Interviewer: The target is a helix-turn-helix transcriptional regulator from Burkholderiaceae: MEPLSTWKDISARLKKVAQRYKETHEKTDVDLAAEIGVERGNLNHWLNGRRIPKVTEFVALCQLLGVDAADIIQPCSRGLDTDLHADALALRIARLSRDSVRKLEEFLIDQEKLSQISAAQNLDNDRRKKRA

The starting antibody Fv, numbered sequentially along each chain, is: VH: EVQLQESGPSLVKPSQTLSLTCSVTGDSVSSRGWSWIRKFPGNKLEYMGYIIFGGLSDYHPSLKSRISITRDTSKNQYYLQLNSVTTEDTATYYCARQGYDYWGQGTSVTVSS VL: DIVLTQSPATLSVTPGDSVSLSCRASQSIEDELHWYQQKSHESPRLLIKYASTLESGIPSRFSGSGSGTDFTLSINSVETEDFGMYFCQQVYDSDTTFGGGTKLEIK

Co-folded model of the target and the binder:
Amino acid sequence: MEPLSTWKDISARLKKVAQRYKETHEKTDVDLAAEIGVERGNLNHWLNGRRIPKVTEFVALCQLLGVDAADIIQPCSRGLDTDLHADALALRIARLSRDSVRKLEEFLIDQEKLSQISAAQNLDNDRRKKRA
Amino acid sequence: EVQLQESGPSLVKPSQTLSLTCSVTGDSVSSRGWSWIRKFPGNKLEYMGYIIFGGLSDYHPSLKSRISITRDTSKNQYYLQLNSVTTEDTATYYCARQGYDYWGQGTSVTVSS
Amino acid sequence: DIVLTQSPATLSVTPGDSVSLSCRASQSIEDELHWYQQKSHESPRLLIKYASTLESGIPSRFSGSGSGTDFTLSINSVETEDFGMYFCQQVYDSDTTFGGGTKLEIK
Repeated sequence: MEPLSTWKDISARLKKVAQRYKETHEKTDVDLAAEIGVERGNLNHWLNGRRIPKVTEFVALCQLLGVDAADIIQPCSRGLDTDLHADALALRIARLSRDSVRKLEEFLIDQEKLSQISAAQNLDNDRRKKRA
Repeated sequence: EVQLQESGPSLVKPSQTLSLTCSVTGDSVSSRGWSWIRKFPGNKLEYMGYIIFGGLSDYHPSLKSRISITRDTSKNQYYLQLNSVTTEDTATYYCARQGYDYWGQGTSVTVSS
Repeated sequence: DIVLTQSPATLSVTPGDSVSLSCRASQSIEDELHWYQQKSHESPRLLIKYASTLESGIPSRFSGSGSGTDFTLSINSVETEDFGMYFCQQVYDSDTTFGGGTKLEIK
């Protein structure tokens, strides 16, 4: 089972995708911030991992960059049905407040602790097949 | 040249919904972020919320329960709805482009019985 | 919310004087502060962005300085068209806030 992404991991993926978008479209950070509809300083802080955007800002950025928000949050191997579930999950997460996102992270940490207590073999096998 | 123009009622009764329109020319409402800001008597400016890429909106927490910001890309307009107004909502309302380089002229709204 | 405190509330000067207007933030906002002029019955006009960058079309007699919590708008040799209200705005937080303003008036 892959470890859950931190904001450092998520912001690094965003930065990589944003850099490719800017190079492909011959745009600057100023251009990108204007297209999203946010302040240049806010975009810079998000891409360098210094601040977490509002969920609406995160979703808007992913949509503009043409990337799946679920892949940015937690990349994993995909089966045929995973695209529909990933899009639905990303949309549901995008509607959460910062407090709710933090509570979700705490819940996931607790579930990882439970999964690390022995006898996780069945879950491990199932997740490996879906990740492939 | 980018121009913004607010329109809507100048008088609204308490408990009603304030509805304002911002008409944008010289730019596309879908290609940028757009904000609503109001100025109270006594010169206090207050940010209310914005609409950004993809038609997504976000609001100042103090207004979140009663505000809605939407857009119509075919008319190149965006809108403010403020529910359950009181006399404390009496202000001049401005629309502005994100980056705050272009503002509308402002529209004066009085909330009075 | 981040509180911006502008001082003085009113500044009375004669055309030709040089002036400085202060804006102080309740926490560090780095350089993420804008300055505006607003004359009677007009919308705000952006003068300075990110503490010190002069907006296109704004006269060079306007300048901005500062970082962290203390910011200054300077007007070198005030002209008659400069009288009016001046506001600062922090854009450090997505929930942006404005200062209470400084009125620049003729002495």

Designer: All structures and binding changes here are computed predictions, not measurements.

Interviewer: Heavy Ser31 grazes target Ala34 and Glu35. What does Ser31Asp do to the strength of the complex?

Designer: Nothing notable is predicted. Aspartate stays equally peripheral, and the parent sequence stands.

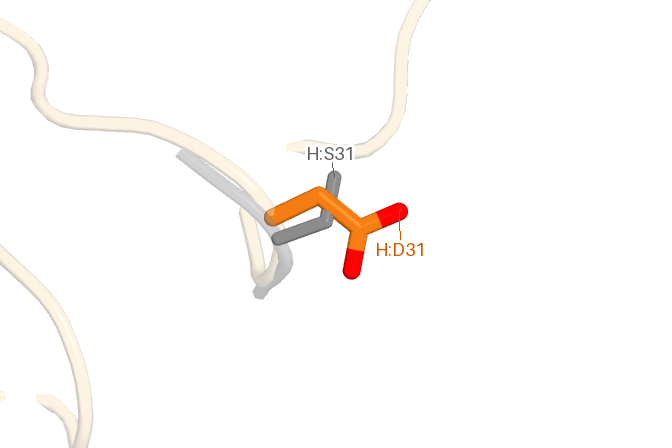
Heavy Ser31Asp, old side chain gray and new orange; target residues, blue elsewhere, are too distant to draw. In every panel, a dashed line is a polar contact in that particular model; a bond that most other predictions lack is treated as absent in the text.

Interviewer: Heavy Gly54 brushes target Gln63. Briefly: Gly54Asp and binding?

Designer: Predicted binding suffers badly. No reliable pose emerges, so contacts cannot explain why.

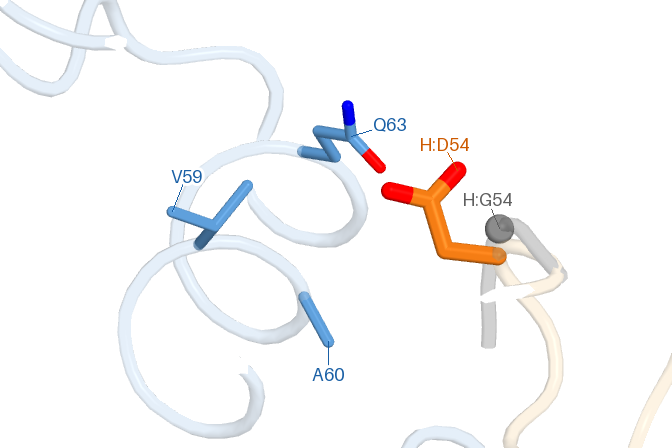
Heavy Gly54Asp overlaid on the parent pose, with target Val59, Ala60 and Gln63.

Interviewer: Heavy Asp58 contacts target Lys54 and Thr56, light Tyr50 target Glu39 through Gly41, and light Ser94 target Lys54 and Glu57. Summarise the consequence of heavy Asp58Glu + light Tyr50Ser + light Ser94Tyr.

Designer: Greatly reduced predicted binding, with no trustworthy pose. Lost hydrogen bonds may contribute, but no mutation is isolated.

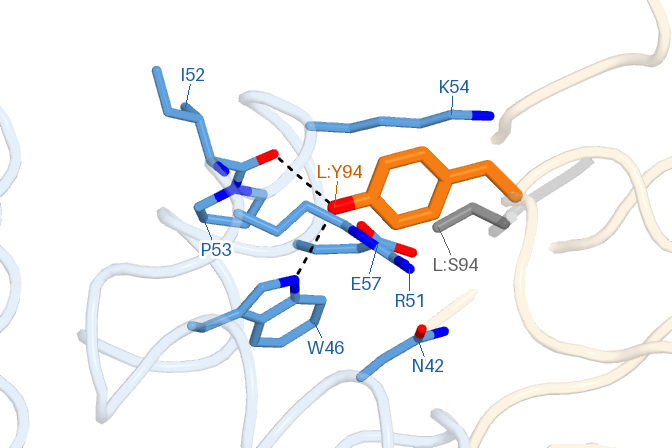
Light Ser94Tyr near target Asn42, Lys54 and Glu57.

Interviewer: Heavy Ile52, Phe53 and Leu56, in CDR-H2, cover a largely hydrophobic target patch including Ile36, Val59, Ala60 and Leu64. What does heavy Ile52Leu + Phe53Tyr + Leu56Tyr do to the complex?

Designer: It strengthens the modelled complex and becomes the parent sequence. Heavy Leu52 keeps the same neighbours, while heavy Tyr53 loses target Ala60. Heavy Tyr56 reaches target Thr56 and hydrogen-bonds to Gln63, and heavy Tyr50 gains a bond to target Thr56. Adding polar bonds around a greasy patch plausibly helps.

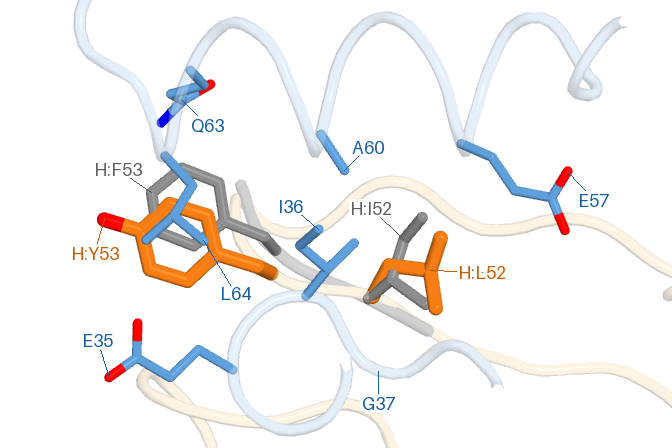
Heavy Phe53Tyr + Ile52Leu beside target Ile36, Ala60 and Leu64.

Interviewer: Heavy Gln98 hydrogen-bonds to the target's Gly37 backbone. How does heavy Leu52Ile + Tyr56Leu + Gln98Glu, which also reverts two patch residues, affect binding?

Designer: It severely impairs predicted binding. The pose shifts, the bond to target Gln63 disappears, and heavy Glu98 approaches target Glu39, suggesting charge repulsion.

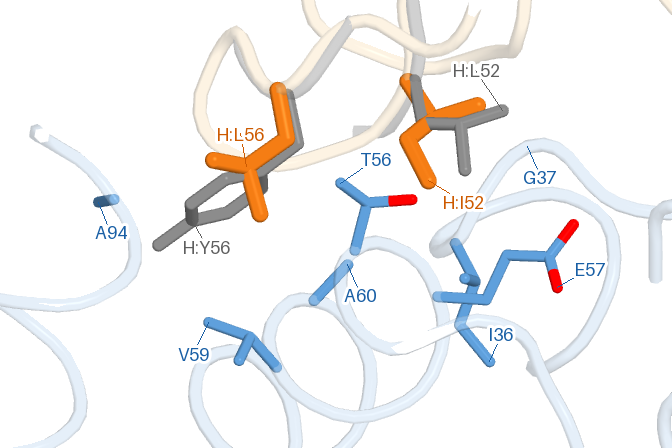
Heavy Leu52Ile + Tyr56Leu with target Gly37, Val59 and Ala60.

Interviewer: Heavy Val29 has no stable contact, heavy Ser31 skims target Glu35, heavy Leu52 meets target Gly37, Glu57 and Ala60, and light Tyr92 rests against target Arg51. Summarise heavy Val29Ile + heavy Ser31Asp + heavy Leu52Ile + light Tyr92Met.

Designer: Enhanced predicted binding, so all four enter the parent sequence. Light Met92's backbone bonds to target Asn42, heavy Tyr53 regains target Ala60, and heavy Asp58 meets target Lys54. Contacts at the mutated heavy positions hardly change, and the cause remains unclear.

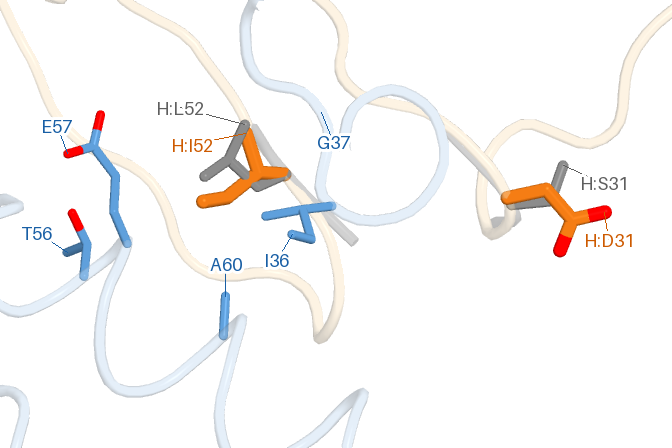
Heavy Leu52Ile + Ser31Asp, with target Gly37, Glu57 and Ala60.

Interviewer: Heavy Ile52 now lies against target Gly37, Glu57 and Ala60. What does Ile52Tyr do to the complex?

Designer: It greatly weakens it in the model, despite new hydrogen bonds to target Thr56 and the Glu57 backbone. The ring may crowd its neighbours: heavy Tyr50 loses its packing against target Glu57, and heavy Asp58 ends up near that like charge.

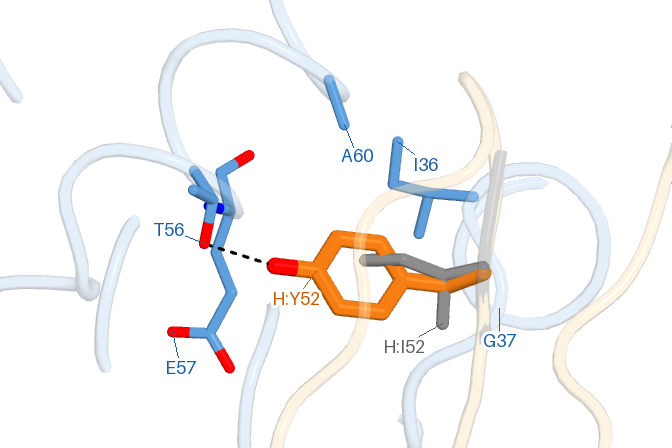
Heavy Ile52Tyr among target Thr56, Glu57 and Ala60.

Interviewer: Heavy Asp31 and light Glu30 only brush the target, while heavy Tyr56 and Gln98 bond to target Gln63 and Gly37. Briefly: heavy Asp31Ser + heavy Tyr56Leu + heavy Gln98Gly + light Glu30Ser?

Designer: Predicted binding is impaired. Both hydrogen bonds vanish, probably outweighing a new salt bridge from light Asp93 to target Arg51.

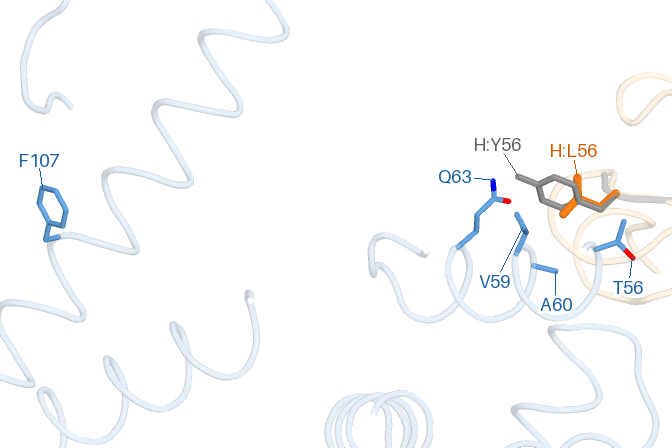
Heavy Tyr56Leu facing target Thr56, Val59, Ala60 and Gln63.

Interviewer: Heavy Asp31 and Gly54 are marginal contacts, and heavy Gln98 holds target Gly37. Summarise heavy Asp31Ser + Gly54Leu + Gln98Arg.

Designer: Sharply reduced computed binding. Heavy Arg98 keeps the backbone bond and pairs with target Glu57, and heavy Leu54 meets target Gln63, but heavy Ile52 and Tyr56 lose some packing. Both replacements of heavy Gly54 accompany large losses, so the loop may need glycine's flexibility.

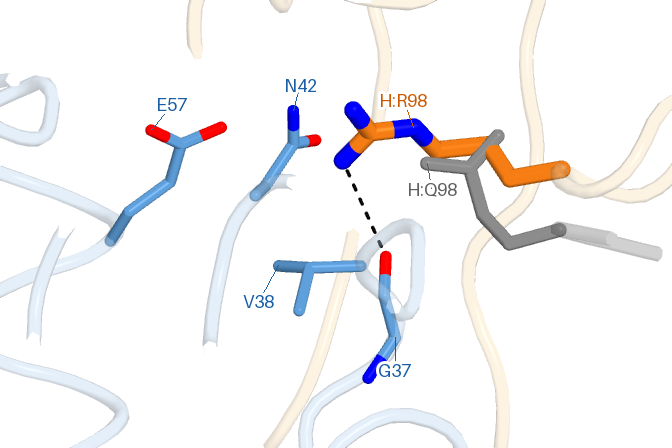
Heavy Gln98Arg near target Gly37 and Glu57.

Interviewer: Staying with that contact to target Gly37, what does heavy Gln98Asn alone do to the complex?

Designer: It strengthens the predicted complex and joins the parent sequence. The contacts are unchanged and don't explain the gain; perhaps the shorter amide gives up less freedom to make the same bond.

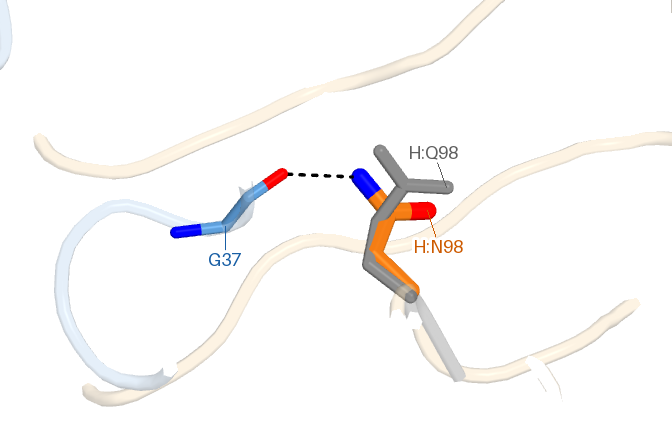
Heavy Gln98Asn beside target Gly37.

Interviewer: Heavy Tyr50 and light Ser94 hydrogen-bond to target Glu57, and light Glu32 engages target His45 and Arg51. Briefly: heavy Tyr50Arg + light Glu32Tyr + light Ser94Glu?

Designer: It impairs modelled binding. Heavy Arg50 pairs with target Glu57 but sits near positive Lys54. Light Glu94 gains hydrogen bonds but approaches target Glu57, and light Tyr32 trades a salt bridge for packing. With opposite target charges so close together, new attraction seems to bring repulsion too.

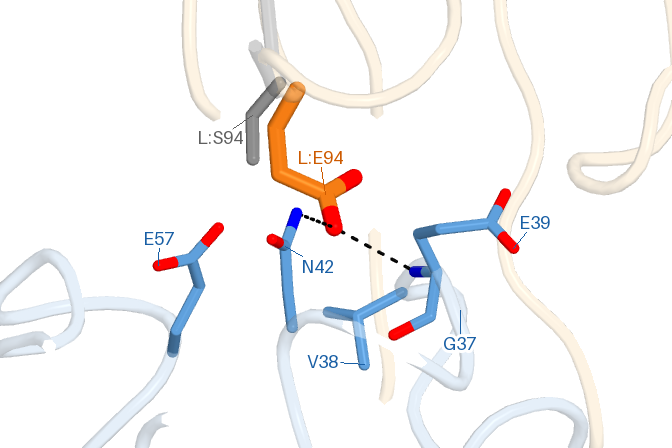
Light Ser94Glu with target Glu39, Asn42 and Glu57.

Interviewer: Light Glu30 now bonds to target His45 and pairs with Arg51. Summarise the consequence of Glu30Pro.

Designer: Essentially unaltered predicted binding, so the parent sequence stays. Those contacts go, as does light His34's bond to target Glu39. Possibly light Glu32, which shares light Glu30's partners, suffices.

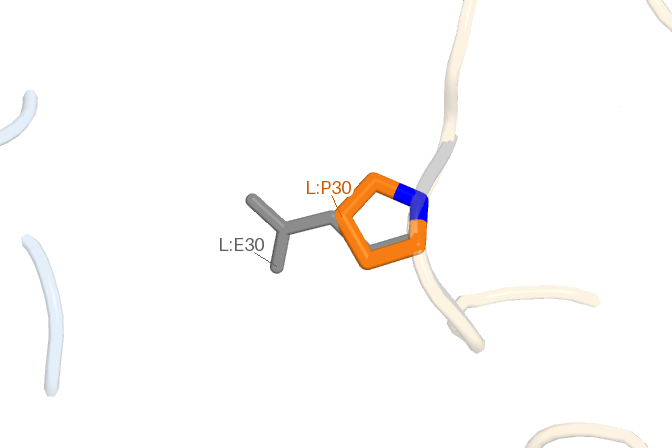
Light Glu30Pro, with no target residue near enough to draw.

Interviewer: Heavy Asp31 and Arg32 lie by target Ala34, heavy Tyr56 bonds to target Gln63, and light Met92 leans on target Arg51. What does heavy Asp31Ser + heavy Arg32Gly + heavy Tyr56Leu + light Met92Tyr do to the complex?

Designer: It is predicted to weaken it. Backbone bonds form with target Glu35 and Arg51, but bonds to Gln63, Glu39 and Arg40 are lost, which may cost more.

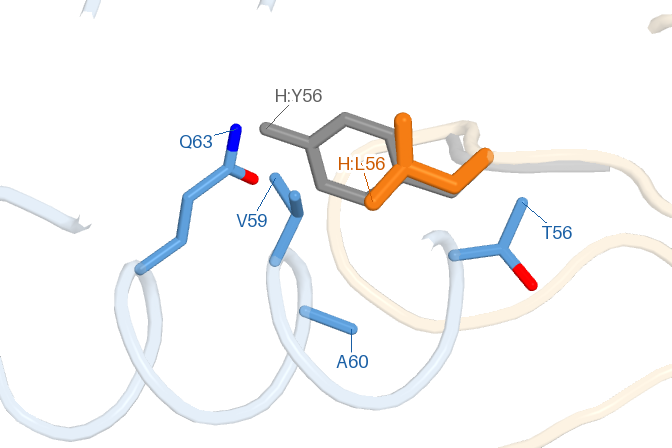
Heavy Tyr56Leu against target Thr56, Val59, Ala60 and Gln63.

Interviewer: Heavy Tyr50 bonds to target Thr56 and Glu57, light Glu32 to target His45 and Arg51, and light Tyr50 to target Glu39 through Gly41. Briefly: heavy Tyr50Ser + light Glu32Asn + light Tyr50Lys?

Designer: Predicted binding falls steeply. Serine and asparagine make no lasting contact, and lysine only grazes target Gly41. Stripping these polar anchors together is the likely cause.

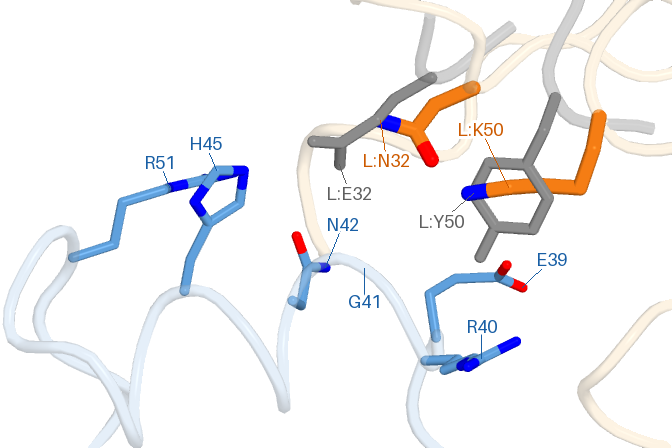
Light Tyr50Lys + Glu32Asn near target Glu39, Gly41, His45 and Arg51.

Interviewer: Which design is best overall?

Designer: The one carrying heavy Val29Ile + Ser31Asp + Phe53Tyr + Leu56Tyr + Gln98Asn and light Tyr92Met. Its interface is confidently modelled, and its predicted binding is far better than the start's: VH: EVQLQESGPSLVKPSQTLSLTCSVTGDSISDRGWSWIRKFPGNKLEYMGYIIYGGYSDYHPSLKSRISITRDTSKNQYYLQLNSVTTEDTATYYCARNGYDYWGQGTSVTVSS VL: DIVLTQSPATLSVTPGDSVSLSCRASQSIEDELHWYQQKSHESPRLLIKYASTLESGIPSRFSGSGSGTDFTLSINSVETEDFGMYFCQQVMDSDTTFGGGTKLEIK

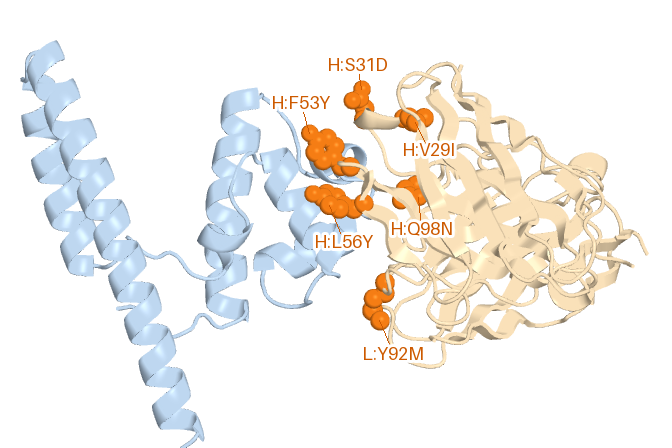
The final complex, target pale blue and binder pale orange, with mutated side chains as orange spheres.

Interviewer: What does this target want from a binder?

Designer: The predictions favor an aliphatic residue at heavy 52 and aromatics at heavy 53 and 56 over the patch around target Ala60. Heavy Tyr56 adds a bond to target Gln63; every variant reverting it fares worse, though none isolates it. At heavy 98 they favor a short, neutral amide facing target Gly37.

Around that core, they favor keeping the hydroxyls of heavy Tyr50 and light Ser94 for target Glu57, light Tyr50 for target Glu39, light Glu32 for target Arg51, and heavy Asp58 and light Asp95 for target Lys54. They disfavor tyrosine at heavy 52 and replacing heavy Gly54. Less certainly, since those mutations come in combinations, they also disfavor charges at heavy 50, heavy 98 and light 94.